A helical minibinder for the transcriptional regulator ybzH

The starting design is an 83-residue minibinder that lays two helices against its target, the HTH-type transcriptional regulator ybzH from Gammaproteobacteria. All structures and binding effects described here are computed predictions, not experimental findings.

Target sequence: MGENSLAHNGLADGGVGGDEPSKTGRGEAFIVGRMMVDQLKALASDTRLQIMTWLREPDTQFPPQAHGDPVGIGVCVSHIQHKAGLSPSTASTHLAILQRAELVCATRIGKWTYYRRNEPAIEALLDDIRRMV

Starting binder sequence: SSSSSSTISRILQIAENLLQPLFREANDADDDDDREEYRDLARDALRILFDFLARRLIGVDDVDPDAALEELIEKREEFERLQ

Along the binder's first helix, S9 makes a backbone hydrogen bond to target D46, while L12 and E16 rest against target A44 and K41. Binder F23 and A26, together with R39 and A42 of the second helix, gather around F30 in a target loop. The second helix continues across a largely hydrophobic surface, placing L46 against target M132, F50 against target L126, I129 and R130, and L57 against target L43, M52 and I122. Each candidate is made from, and compared with, the best design so far, called the reference.

When F50H is introduced into the starting design, predicted binding improves. Histidine meets the same target residues as phenylalanine, L126, I129 and R130, and its smaller, more polar ring may better suit a site where hydrophobic side chains border an arginine. Elsewhere, binder S6, N27 and L46 gain contacts with target D46, A29 and I129, respectively. This candidate becomes the reference.

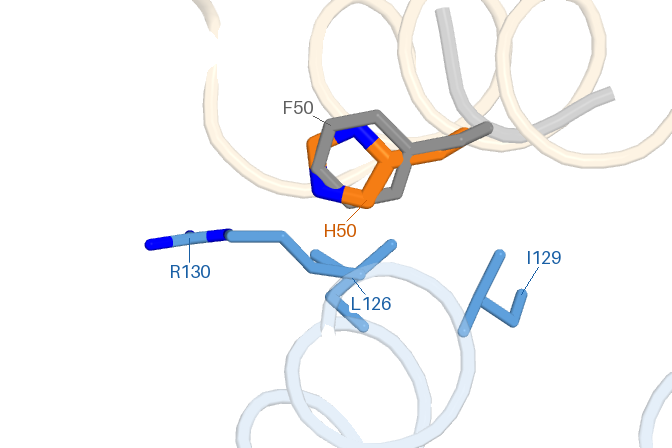
F50H, with the old side chain in gray, the new one in orange, and target L126, I129 and R130 in blue. These views use one predicted model apiece and draw its polar contacts as dashes; the description keeps to bonds found in a majority of the models.

The mutation A42F, in the second helix, is predicted to reduce affinity. Alanine touches only target F30, whereas phenylalanine also reaches V32 and M132. However, binder S6, E16 and N27 all lose contacts, suggesting that the ring is accommodated at the expense of the first helix and the loop before it. The reference keeps A42.

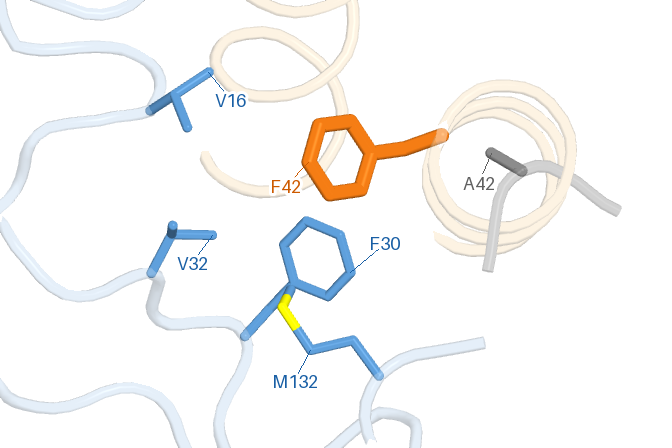
A42F with target F30, V32 and M132.

With L12Y and A26W in the first helix and L57F in the second, modelled engagement with the target fades sharply. The original residues contact target L43 and A44, F30, and L43 and I122, respectively, but the mutant cannot be placed reliably on the target. Three larger aromatic side chains may overcrowd the interface, although no single one can be blamed. None is retained.

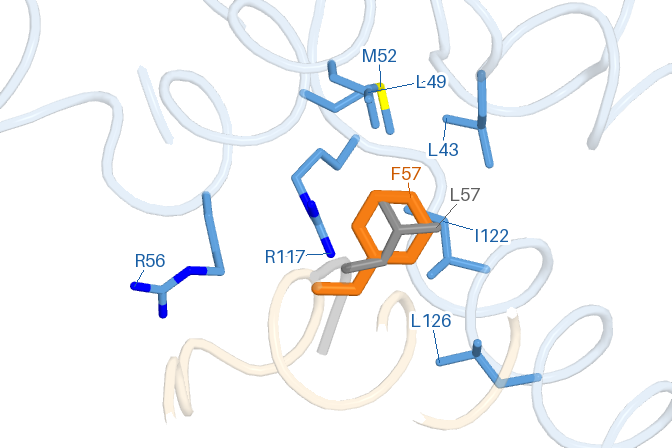
L57F with nearby target residues, including L43, M52, R117 and I122.

Introducing L49I into the binder's second helix leaves predicted binding essentially unchanged. Leucine lies against target L40, while the β-branched isoleucine finds no lasting partner. Binder S6 loses its hydrogen bond to target D46, and binder E16 gains contact with target A44. The contact with target L40 appears dispensable here, and the reference stands.

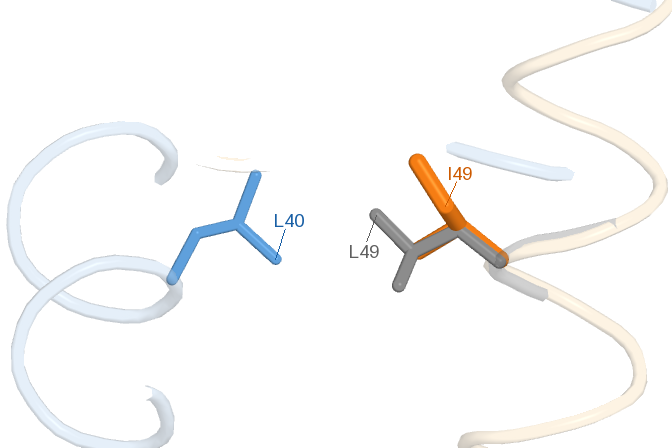
Binder L49I beside target L40.

I8P, in the loop leading into the first helix, is predicted to enhance affinity greatly. Isoleucine rests on target L49, which proline only grazes. Binder S6 and S9 gain hydrogen bonds to target D46, although binder R56 loses its backbone bond to target T53. Proline restricts the backbone and often suits the start of a helix, so it may hold the serines toward the aspartate. I8P joins F50H in the reference.

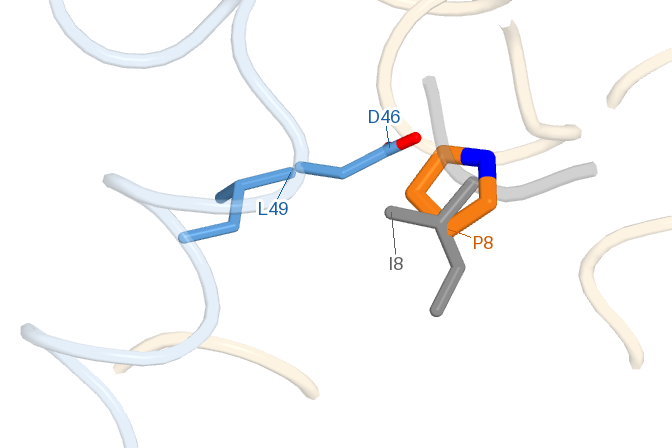
I8P with target D46 and L49.

When A42F is tried in this new reference, computed engagement falls steeply. The phenylalanine exchanges alanine's contact with target F30 for V32 and M132, while binder F23 loses target M132 and binder N27 loses target F30. The ring seems to compete with its own neighbors for the same surface, and it is again discarded.

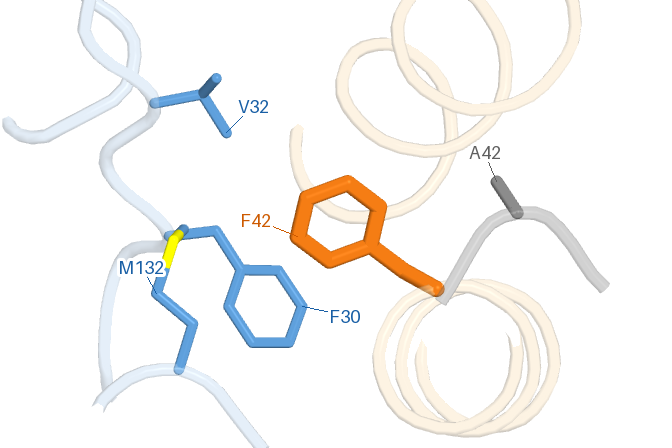
A42F among target F30, V32 and M132.

Placing R39I in the second helix leaves predicted binding about the same. Both side chains lie against target F30, and isoleucine removes a positive charge close to target R26. Any relief from repulsion may be offset by looser packing, since binder A42 and R43 lose touch with target F30. R39 stays.

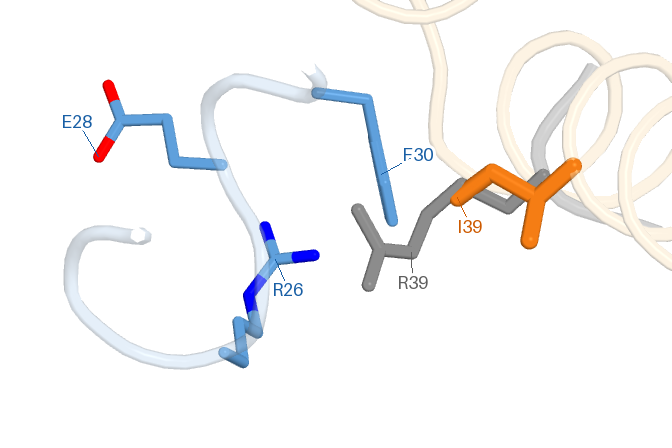
R39I with target R26, E28 and F30.

The reversion H50F lowers predicted affinity. Target L126, I129 and R130 remain in contact with either ring, although binder A54 loses target L126. The preference for histidine thus holds both with and without P8, and H50 is kept.

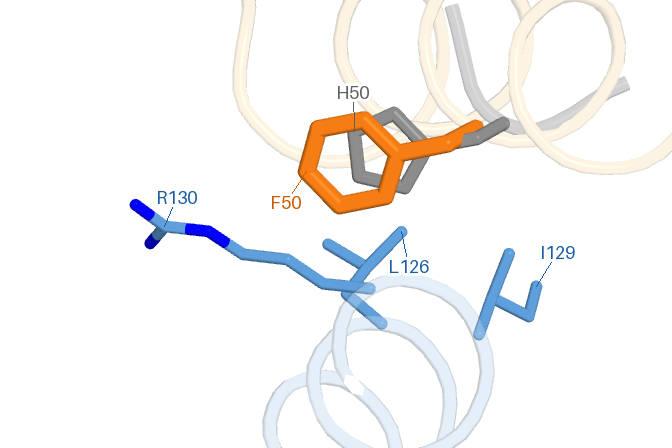
H50F against target L126, I129 and R130.

For the candidate combining S9A, A42L and A54G, engagement is expected to fade. Alanine at position 9 gives up serine's hydrogen bond to target D46, leucine at 42 maintains contact with target F30, and glycine at 54 scarcely reaches target L126. Glycine also tends to destabilize helices, which offers another possible cause. The effects cannot be separated, and the set is dropped.

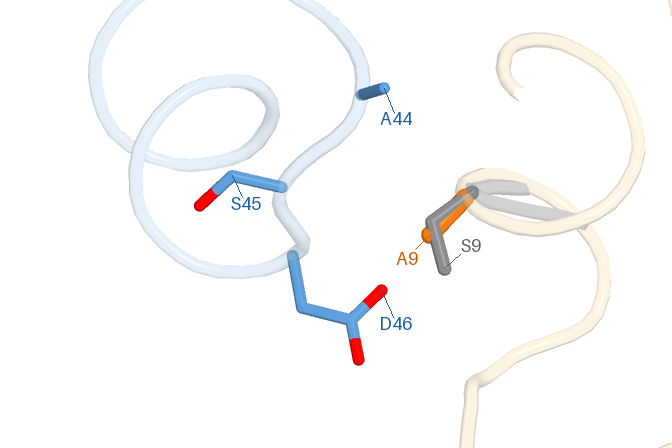
S9A beside target A44, S45 and D46.

When R43S is introduced into the second helix, predicted binding weakens. Arginine extends to target F30 and V133, whereas serine only brushes these residues and M132. The long aliphatic portion of arginine probably supplies hydrophobic packing that a short polar side chain cannot. R43 remains.

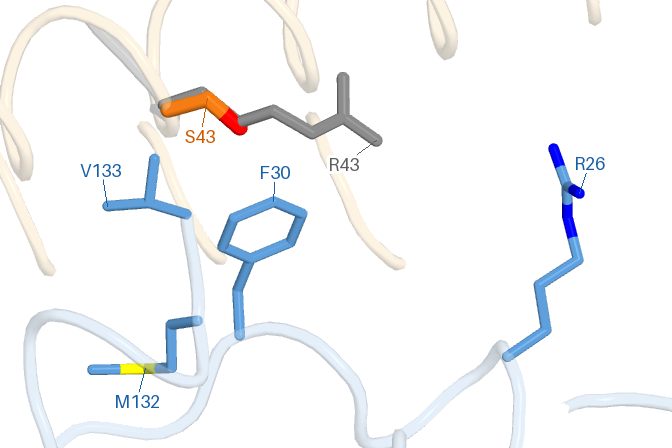
R43S with target R26, F30, M132 and V133.

F23M, in the first helix, is roughly neutral for computed affinity. Methionine preserves phenylalanine's contacts with target F30, V32 and M132, losing only I31. A flexible hydrophobic side chain can apparently stand in for the ring, but it offers no clear advantage and the reference keeps F23.

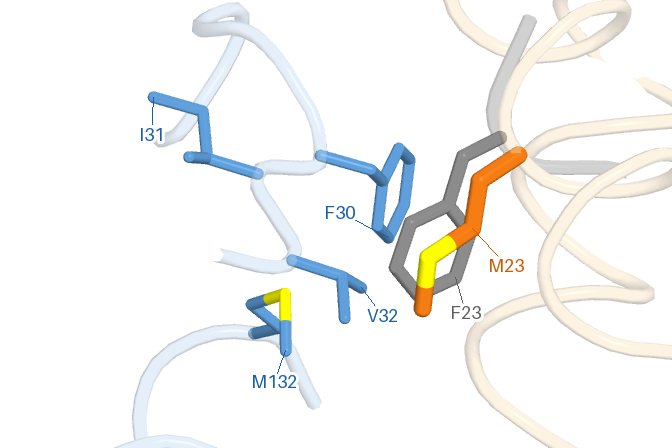
F23M among target F30, I31, V32 and M132.

With S9A, L12V and F52Y together, engagement is predicted to intensify. Binder A9 lacks the serine hydroxyl but bonds to target D46 through its backbone, and it adds target A44 to its contacts with S45 and D46. The shorter V12 retains target L43 and A44 while releasing target L49, which binder Y52, like the phenylalanine before it, hardly meets.

Elsewhere, binder P8 settles against target D46 and binder R56 regains its backbone bond to target T53, while binder S6 and A54 lose contacts. Smaller side chains may let the first helix sit closer, but S9A also appears in an unsuccessful combination, and no mutation can take sole credit. All three enter the reference.

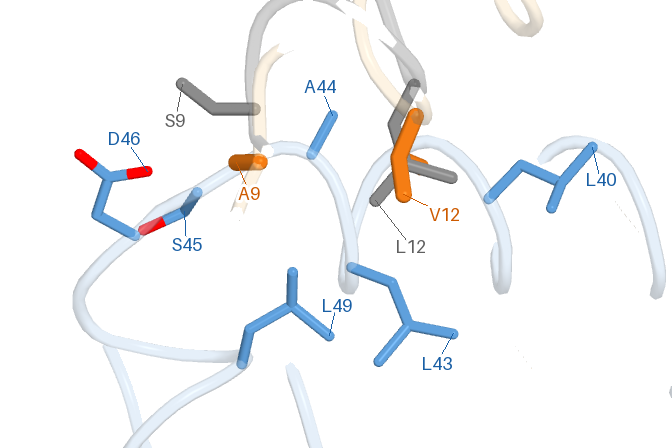
S9A and L12V with target L43, A44, S45, D46 and L49.

Adding S6G, Q20V and D30E weakens predicted binding. In the binder's opening loop, G6 forms a backbone hydrogen bond to target D46 where serine has no stable contact. Binder position 20 only skims target V37 as either residue, and position 30 stays clear of the target. Binder A9 loses target A44, and binder R56 loses a backbone bond to target R56. These indirect losses may outweigh the new bond, and the candidate is set aside.

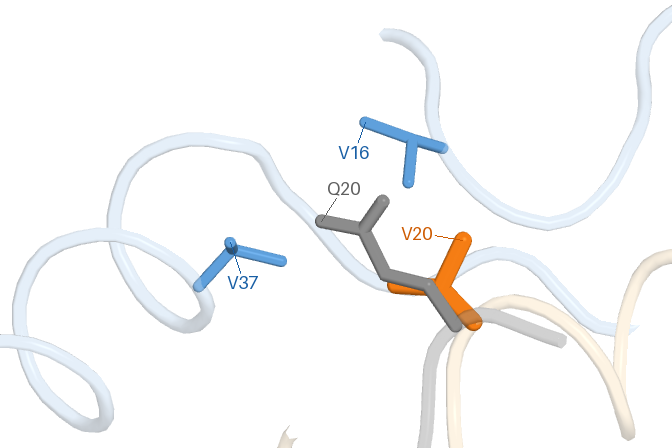
Q20V with target V16 and V37.

The second-helix combination L46V, H50N and I58L greatly reduces modelled affinity. Valine loses leucine's contact with target F30 and adds target R130 and V133. Asparagine trades histidine's packing against target L126 for a hydrogen bond to its backbone, and binder position 58 leaves that same leucine for a backbone bond to target R56. The whole binder shifts, pulling its A9 away from target S45 and D46. The original residues may together fix the binder's placement, and they are kept.

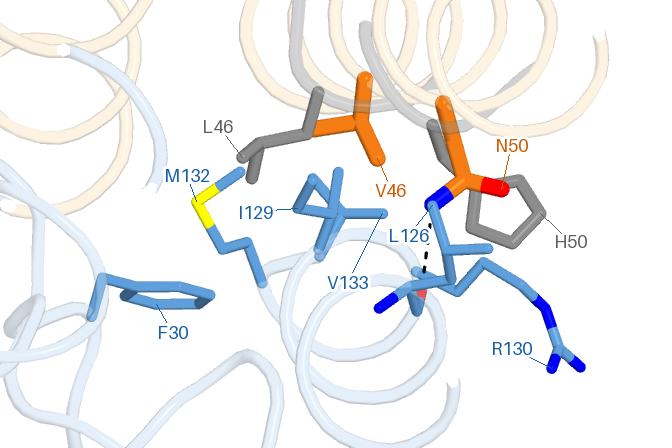
L46V and H50N with target F30, L126, I129, R130, M132 and V133.

With P8R, A26M and I58M, engagement is expected to fade markedly. Arginine loses proline's contact with target D46 and only grazes target L49. Binder M26 touches target F30 as alanine does, while binder M58 exchanges target L126 for a backbone bond to target R56. Binder A9, R39 and R43 also lose contacts. Removing proline is a plausible cause given its earlier benefit, but this candidate does not isolate it. The reference is unchanged.

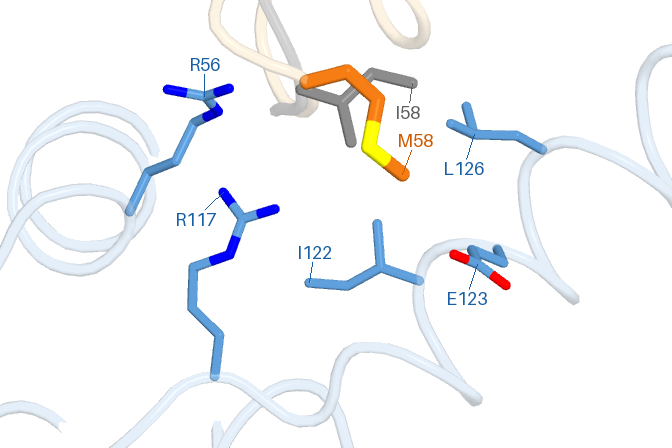
I58M with target R56, R117, I122, E123 and L126.

When H50Y is introduced, predicted binding is much weaker. Tyrosine still meets target L126, I129 and R130, yet binder P8, A9 and A26 lose their respective contacts with target D46, A44 and F30. Since phenylalanine also fares worse than histidine, a larger ring here may disturb the seating of the whole binder. H50 stays.

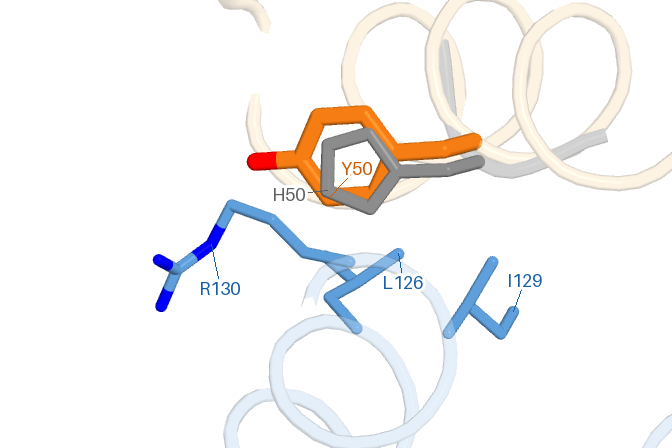
H50Y against target L126, I129 and R130.

On its own, D30E is neutral for predicted affinity. This residue lies in the loop between the binder's helices, and neither acidic side chain holds a contact with the target. The result suggests that the earlier decline with S6G, Q20V and D30E arises from one or both of the other mutations. D30 is retained.

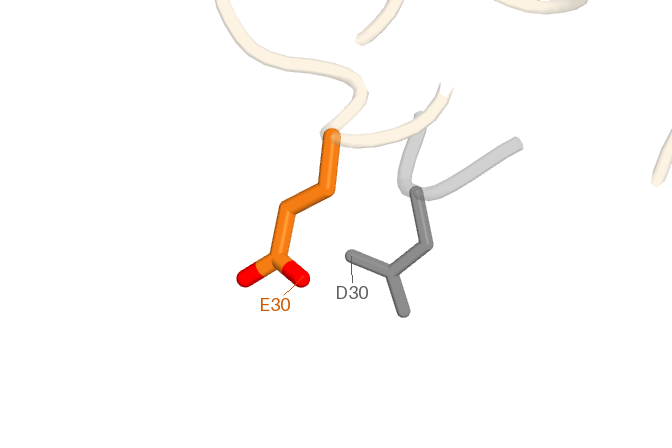
D30E, with no target residue near enough to be drawn.

With N27W in the first helix, computed engagement declines. Asparagine touches target A29 and F30 and hydrogen bonds to the F30 backbone, whereas tryptophan keeps only the packing against F30. Binder R39 also loses its bond to the backbone of target E28, and binder P8 and A42 lose contacts. A compact amide appears to fit this target loop better than a bulky ring, and N27 remains.

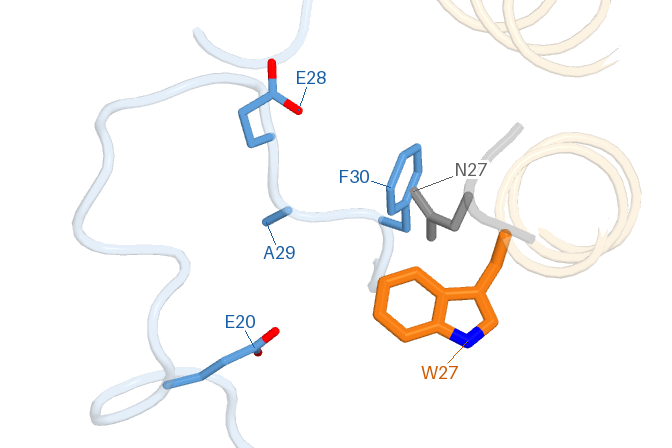
N27W with target E20, E28, A29 and F30.

The best design overall carries I8P, S9A, L12V, F50H and F52Y. It is predicted to bind far better than the starting design, and its interface is modelled with confidence.

Final binder sequence: SSSSSSTPARIVQIAENLLQPLFREANDADDDDDREEYRDLARDALRILHDYLARRLIGVDDVDPDAALEELIEKREEFERLQ

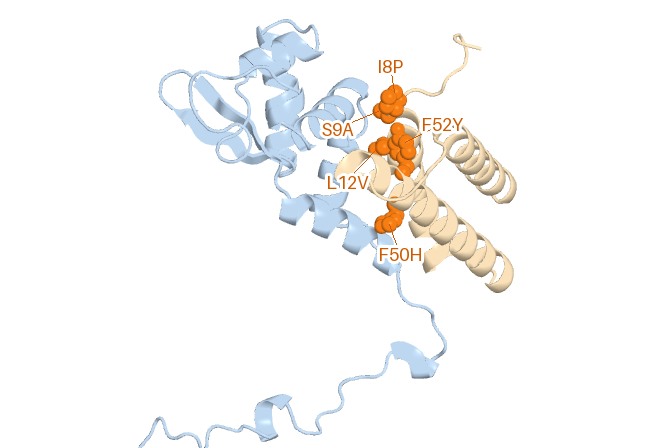
The final complex, with the target in pale blue, the binder in pale orange, and side chains that differ from the start as orange spheres.

The predictions favor a binder that fits three regions of this target at once. Near target A44, S45 and D46, they favor proline at binder position 8 and a hydrogen bond to the aspartate, with small side chains at 9 and 12 supported only as a set with Y52. Around target F30, they favor alanine at binder position 42, a hydrogen-bonding asparagine at 27 and a long side chain such as arginine at 43. Binder position 23 accepts phenylalanine or methionine, and 39 accepts arginine or isoleucine. Along the target helix bearing L126, I129 and R130, histidine is the preferred residue tried at binder position 50, with binder L46, L57 and I58 supplying hydrophobic contacts whose individual worth is untested.

The changes to avoid are a short serine at binder position 43 and, above all, added aromatic bulk at 27, 42 or 50. In these models, a larger side chain that keeps or extends its own contacts often costs the binder contacts elsewhere.